# Substitutions in a minibinder against bacterial isopentenyl-diphosphate Delta-isomerase

Target, isopentenyl-diphosphate Delta-isomerase: MIKDIILVDEDDQETGSESKLIVHQRALRHRAFSVFVFKKNEGQLELLLQQRHSDKYHCGGLWTNTCCGHPRPGEEVAAAGMRRLFEETGLKLDLQHKGVFHYIAKFDNGLTENEVDHVLVGWYSGEFIHPDPHEIATLNWLSVVAIQQELIEKPEQYTPWFAQALIIACQ

Starting minibinder: QSLIERFKRLLKKLAKILDSADSDDDEERRRRRRKFLRIYMRAQIILSVMLQQGKISKKEFREAFRELLRLFERFLSKFIEQ

Computed backbone of the complex, before any changes:
Amino acid sequence: MIKDIILVDEDDQETGSESKLIVHQRALRHRAFSVFVFKKNEGQLELLLQQRHSDKYHCGGLWTNTCCGHPRPGEEVAAAGMRRLFEETGLKLDLQHKGVFHYIAKFDNGLTENEVDHVLVGWYSGEFIHPDPHEIATLNWLSVVAIQQELIEKPEQYTPWFAQALIIACQ
Amino acid sequence: QSLIERFKRLLKKLAKILDSADSDDDEERRRRRRKFLRIYMRAQIILSVMLQQGKISKKEFREAFRELLRLFERFLSKFIEQ
């Protein structure tokens, strides 16, 4: 199997690489990113939300930030975010690093995420959006205020990492 | 201290950050944003814990959350949406 996931220690220092399957079977700590694409619309901050495709190996059908992924060995995390954002949405945006958080979750399929998750922010200015139908069920713009209301009223419709990641994205 | 008293103190701290005079210093503005958001997250956690423990009703939770959300709206206007 290809070792395309960067392993890290608790301080985000690279310790090796491993395959995606083994990383999630053995709950190995690894580097990841979450991309947030914002715009200002009539003075309000809006986020481009993604509804995950039902075929995703976890959290299928849930709403989350614009896209997520893993940098490859030798790839800077911002560059990895730009690559994945383009693959999933066709957007080419510069991304700002806003912070990092640790995310651990066990899923019903026996797999575990153990991530050092890098939060990246980009700003939409009217570019064409071309969602990849194999990765994304739906994209939707929603104001961050409305999203906060949704997280209180309907938290089960959002991925477990989203609420914490959103706060970091607003820093 | 009770969780209700702690929640009210966090609301006051959030308001104080928003009421502070604007700064031209980018580092100071970034520090204020980070401080606000840390306190905001802490306030959300306390509010959720109070609801789970039965210390407040669902109605009281929604009212308190609306107060917290109004502060968040001011934060966005002051630091992000301008």

Every structure and binding change here was computed, with each variant judged by how a structure prediction model rated its interface, and nothing was measured.

## Step 1: R34K and L76V

R34, in the binder's second helix, lay against target Q171, and L76, in its third helix, touched target V144. The pair of substitutions came out ahead of the starting sequence in the prediction and became the working design.

K34 kept the Q171 contact. V76 left V144 for target L45 and made a backbone hydrogen bond to target K40, while binder I80 reached target W123. The shorter valine may have seated this end of the binder closer to the target's strands, but neither substitution was tested alone.

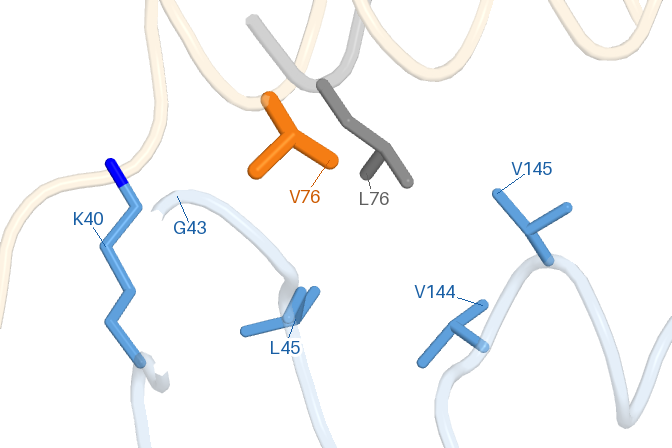
L76V near target K40, L45 and V144, with the old side chain gray, the new one orange and target residues blue. In every panel, a dashed line is a polar contact in that particular model; only those that persist from model to model count as bonds in the text.

## Step 2: L69S

Binder L69, in the third helix, rested on target V145, Q148 and Q149. Serine here was predicted to strengthen binding and was carried forward.

S69 touched only V145, but binder Q44 and S48 now reached target I152, and binder F61 reached target Q149. Leucine had probably acted as a spacer, holding the binder off this partly polar target helix. A small side chain can be worth more than a large one if it lets its neighbors close in.

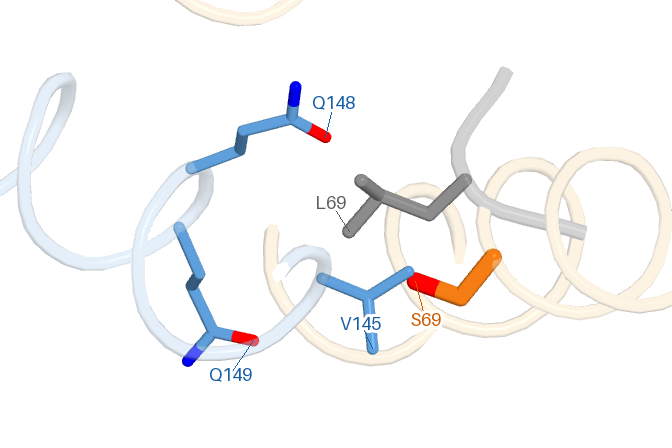
L69S beside target V145, Q148 and Q149.

## Step 3: R33Q and Y40Q

Both positions were in the binder's second helix: R33 touched target Q171, and Y40 lay against target Q148 and hydrogen-bonded to it. The variant ranked far worse than the working design and was dropped.

The model found no reliable placement for it. Glutamine can form hydrogen bonds, but it lacks both tyrosine's ring and arginine's charge. Either loss could have mattered, and this step could not separate them.

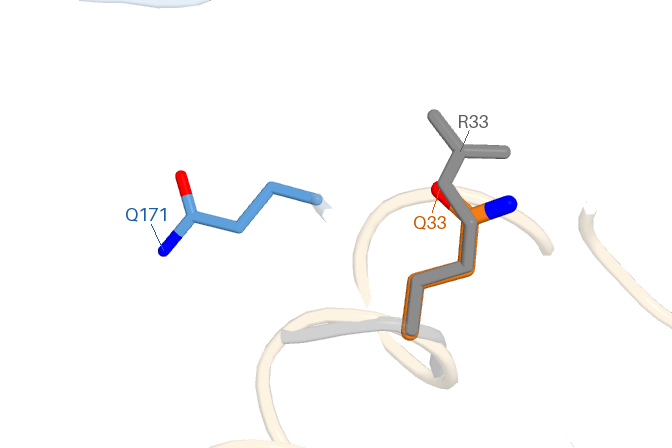
R33Q near target Q171, with the variant laid onto the earlier design's pose.

## Step 4: Q44Y

Binder Q44, in the second helix, hydrogen-bonded to target Q148 and touched target I152. The tyrosine variant was inferior by the score, so glutamine stayed.

The binder shifted on the target. Y44 settled on target A163 and I167, and binder Y40 lost its packing against target Q148. The ring seemed to fit poorly where the slim, flexible amide had been, and its new hydrophobic contacts apparently did not make up the difference.

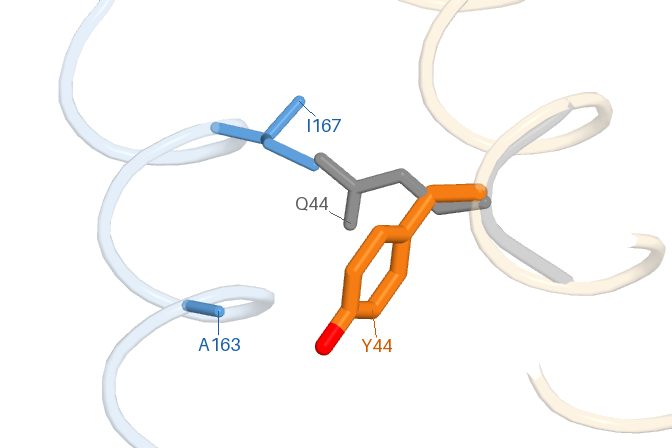
Q44Y with target A163 and I167, with the old binder laid onto the new pose.

## Step 5: S48L

One helical turn further along, binder S48 touched target I152. Leucine was predicted to impair binding severely and was not kept.

No dependable pose emerged. Leucine beside isoleucine might look like a natural hydrophobic match, but the gap may have suited only a small residue.

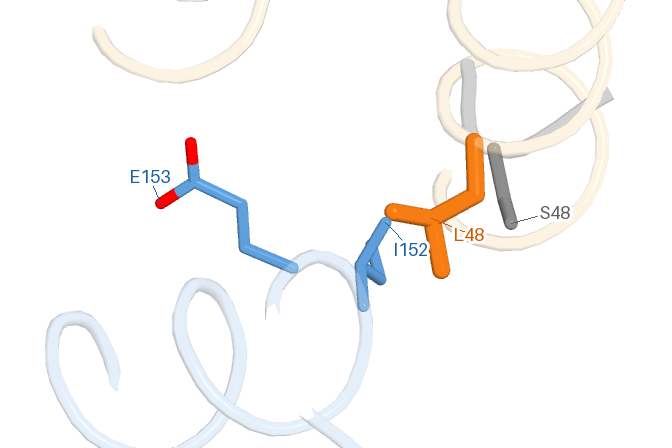
S48L near target I152 and E153, with the variant laid onto the earlier design's pose.

## Step 6: Y40H

This substitution replaced only the binder tyrosine that packed against and hydrogen-bonded to target Q148. It came out far behind in the prediction and was discarded.

H40 touched target V145 instead. Binder Q44 found hydrogen bonds to target Q149 and the V145 backbone, while binder M41 lost target I167 and binder S48 lost target I152. Histidine is aromatic and polar too, but it probably lacked the reach to hold Q148 as tyrosine had.

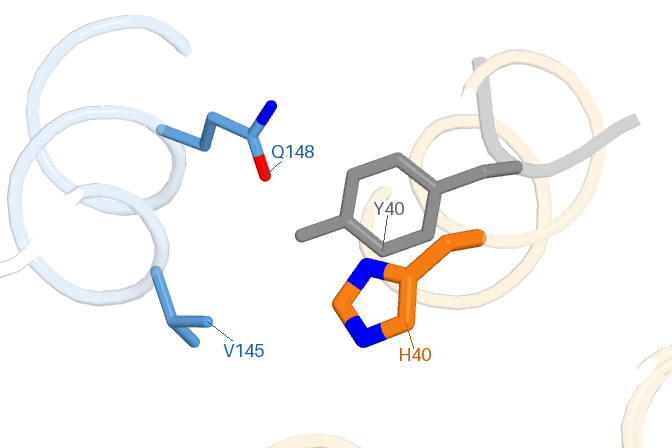
Y40H beside target V145 and Q148.

## Step 7: R33F

Binder R33 lay against Q171, the last residue of the target chain. With phenylalanine there, the design ranked much worse, and arginine was retained.

The model could not place this variant with confidence. A rigid, nonpolar ring may be a poor partner for a polar chain end, although the single lost contact hardly explained so large a drop.

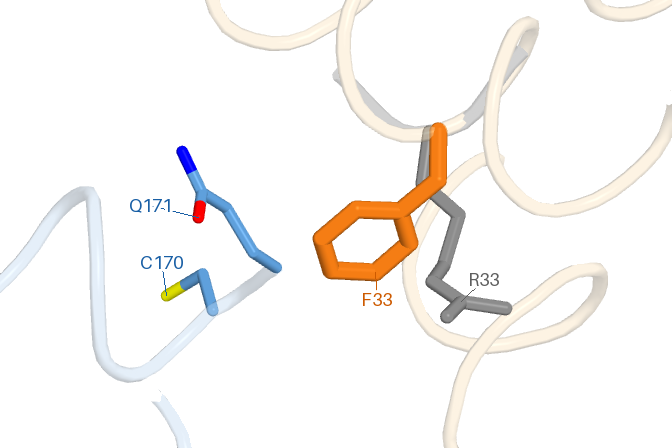
R33F near target C170 and Q171, with the variant laid onto the earlier design's pose.

## Step 8: M41F

Binder M41, in the second helix, packed against target I167. The phenylalanine variant was superior by the score and became the working design.

F41 kept that partner, plausibly giving the isoleucine a broader, firmer hydrophobic surface. Binder R33 gained a hydrogen bond to the backbone of target C170, despite coming near the like-charged target K98, and binder F72 reached target L45. In exchange, binder R33 and K34 stopped packing on target Q171, and binder L37 left C170.

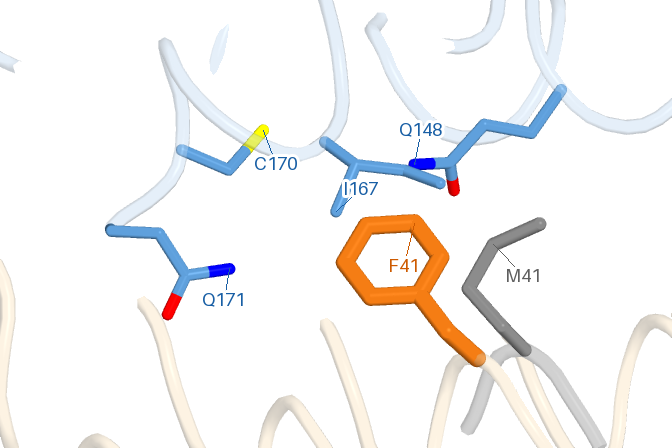
M41F among target Q148, I167, C170 and Q171.

## Step 9: Q44Y and S69L

In the new working design, binder Q44 both packed against and hydrogen-bonded to target Q148, while binder S69 touched target V145. Together, the substitutions were predicted to weaken binding greatly, and neither was adopted.

The pose was too uncertain to read contacts from. Both added bulk against the same target helix, so crowding was a reasonable guess.

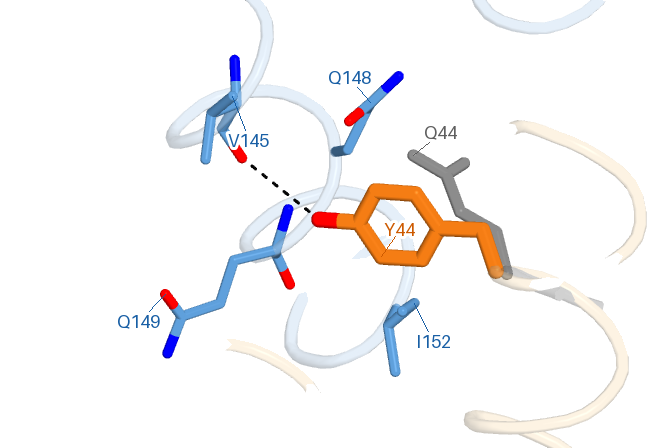
Q44Y with target V145, Q148, Q149 and I152.

## Step 10: Q44Y

Here tyrosine alone replaced the binder glutamine that held target Q148, with F41 and S69 in place. The variant fell far behind in the prediction and was set aside.

Again there was no trustworthy pose, so Q44Y did not need L69 to do damage. The drop was larger than in step 4, perhaps because F41 left less room for the shift seen there.

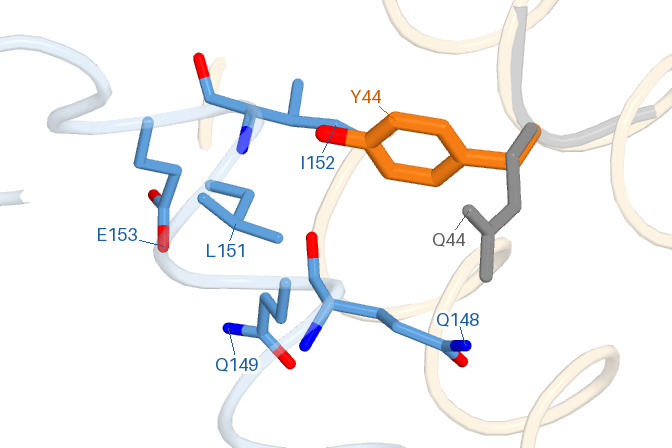
Q44Y near target Q148, Q149 and I152, with the variant laid onto the earlier design's pose.

## Step 11: Y40H

Binder Y40, now next to F41, still lay on target Q148 and hydrogen-bonded to it. Histidine was far inferior by the score, leaving the working design unchanged.

As in step 6, H40 touched target V145. Binder F41 lost target I167, and binder Q44 stopped packing on Q148. Some contacts with target C170 and Q171 returned, but evidently did not compensate. In both backgrounds, tyrosine appeared to help position its neighbors.

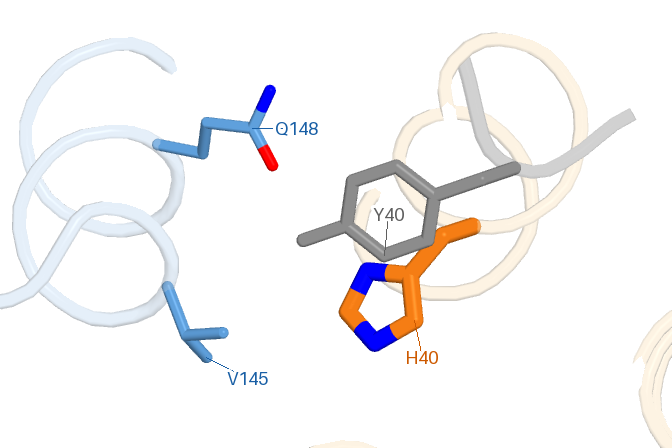
Y40H with target V145 and Q148.

## Step 12: K13Q and Q44Y

K13, in the binder's first helix, had no consistent contact with the target, whereas binder Q44 engaged target Q148. This combination ranked far worse and was dropped.

The model gave no convincing placement. Q44Y alone had done the same, so the step said little about K13Q except that it offered no rescue.

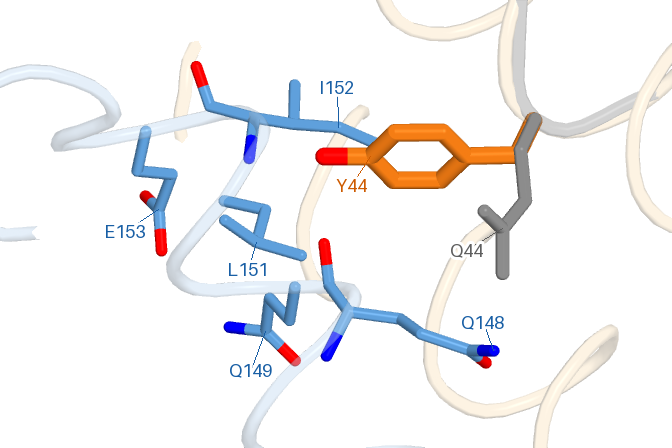
Q44Y beside target Q148, Q149 and I152, with the variant laid onto the earlier design's pose.

## Step 13: S48L

The binder serine touching target I152 was changed to leucine, this time with F41 present. The prediction was for much weaker binding, and serine stayed.

L48 only grazed I152, and binder Q44 lost both its hydrogen bond and its packing with target Q148. This fitted the idea that leucine pushed the helices apart instead of filling a cavity.

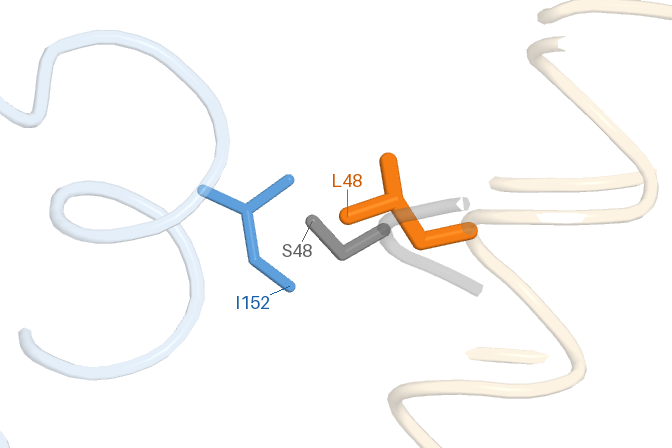
S48L beside target I152.

## Step 14: Q44Y and S48L

These substitutions replaced binder Q44, on target Q148, and binder S48, on target I152. The double variant came out far behind in the prediction and was not carried forward.

Locally it looked reasonable: Y44 lay on Q148 and hydrogen-bonded to its backbone, and L48 packed on I152. However, binder R33 lost its hydrogen bonds to the backbone of target C170 and Q171. The added bulk may have been accommodated by loosening the other end of the helix.

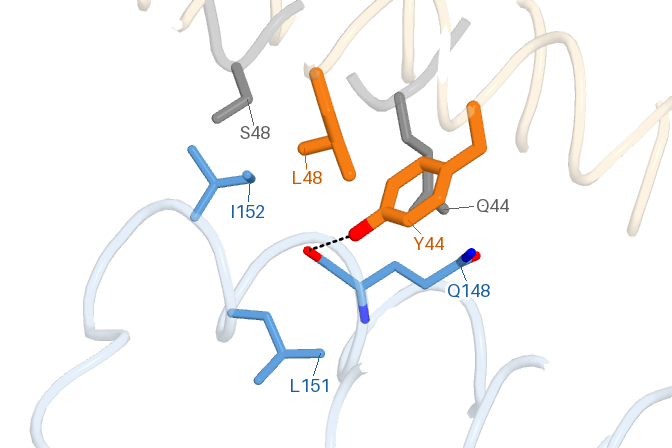
Q44Y and S48L with target Q148, L151 and I152.

## Step 15: S69L

Binder S69, touching target V145, was returned to the original leucine. This was predicted to impair binding sharply, so serine was kept.

L69 regained target Q148 and Q149, but binder S48 lost target I152, binder Q44 stopped packing on Q148, and binder R33 lost its bond to the backbone of target C170. This mirrored step 2 and supported the spacer explanation.

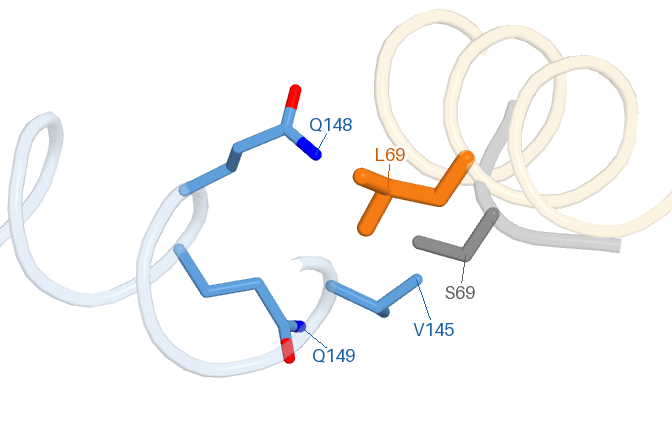
S69L against target V145, Q148 and Q149.

## The final design and what the target favored

The best design came from step 8 and carried R34K, M41F, L69S and L76V. It ranked far better than the start, with a confidently predicted interface.

Final sequence: QSLIERFKRLLKKLAKILDSADSDDDEERRRRRKKFLRIYFRAQIILSVMLQQGKISKKEFREAFRELSRLFERFVSKFIEQ

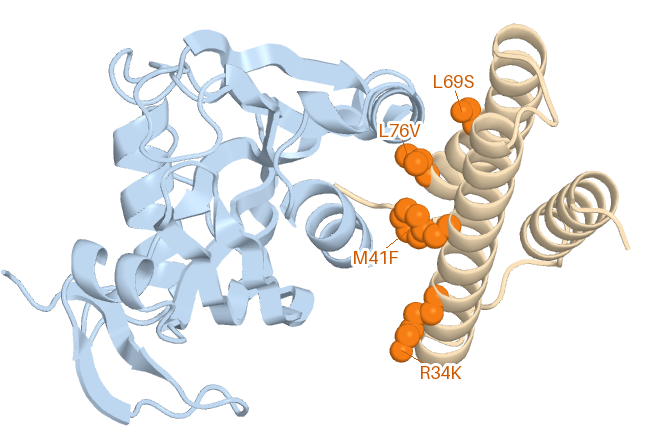
The final complex, with the target pale blue, the binder pale orange and the side chains that differ from the start as orange spheres.

The predictions favored a close fit against the target helix running from V144 to E153. Target Q148 was central, held by binder Y40 and Q44 through packing and hydrogen bonds. Small serines were preferred at binder positions 48 and 69, facing target I152 and V145. Phenylalanine suited binder position 41, against the hydrophobic target I167, and arginine suited position 33, where it bonded to the backbone at the target's chain end.

Other contacts supported the modelled interface but were not tested individually. Binder F61, F65 and F72 covered the same central helix, binder R62 formed a salt bridge with target E153, and binder V76, I80 and Q82 hydrogen-bonded with target K40.

The predictions disfavored leucine at binder positions 48 and 69, tyrosine at 44, histidine at 40 and phenylalanine at 33. Extra bulk was favored opposite target I167, while each enlargement tried against the Q148 helix ranked worse.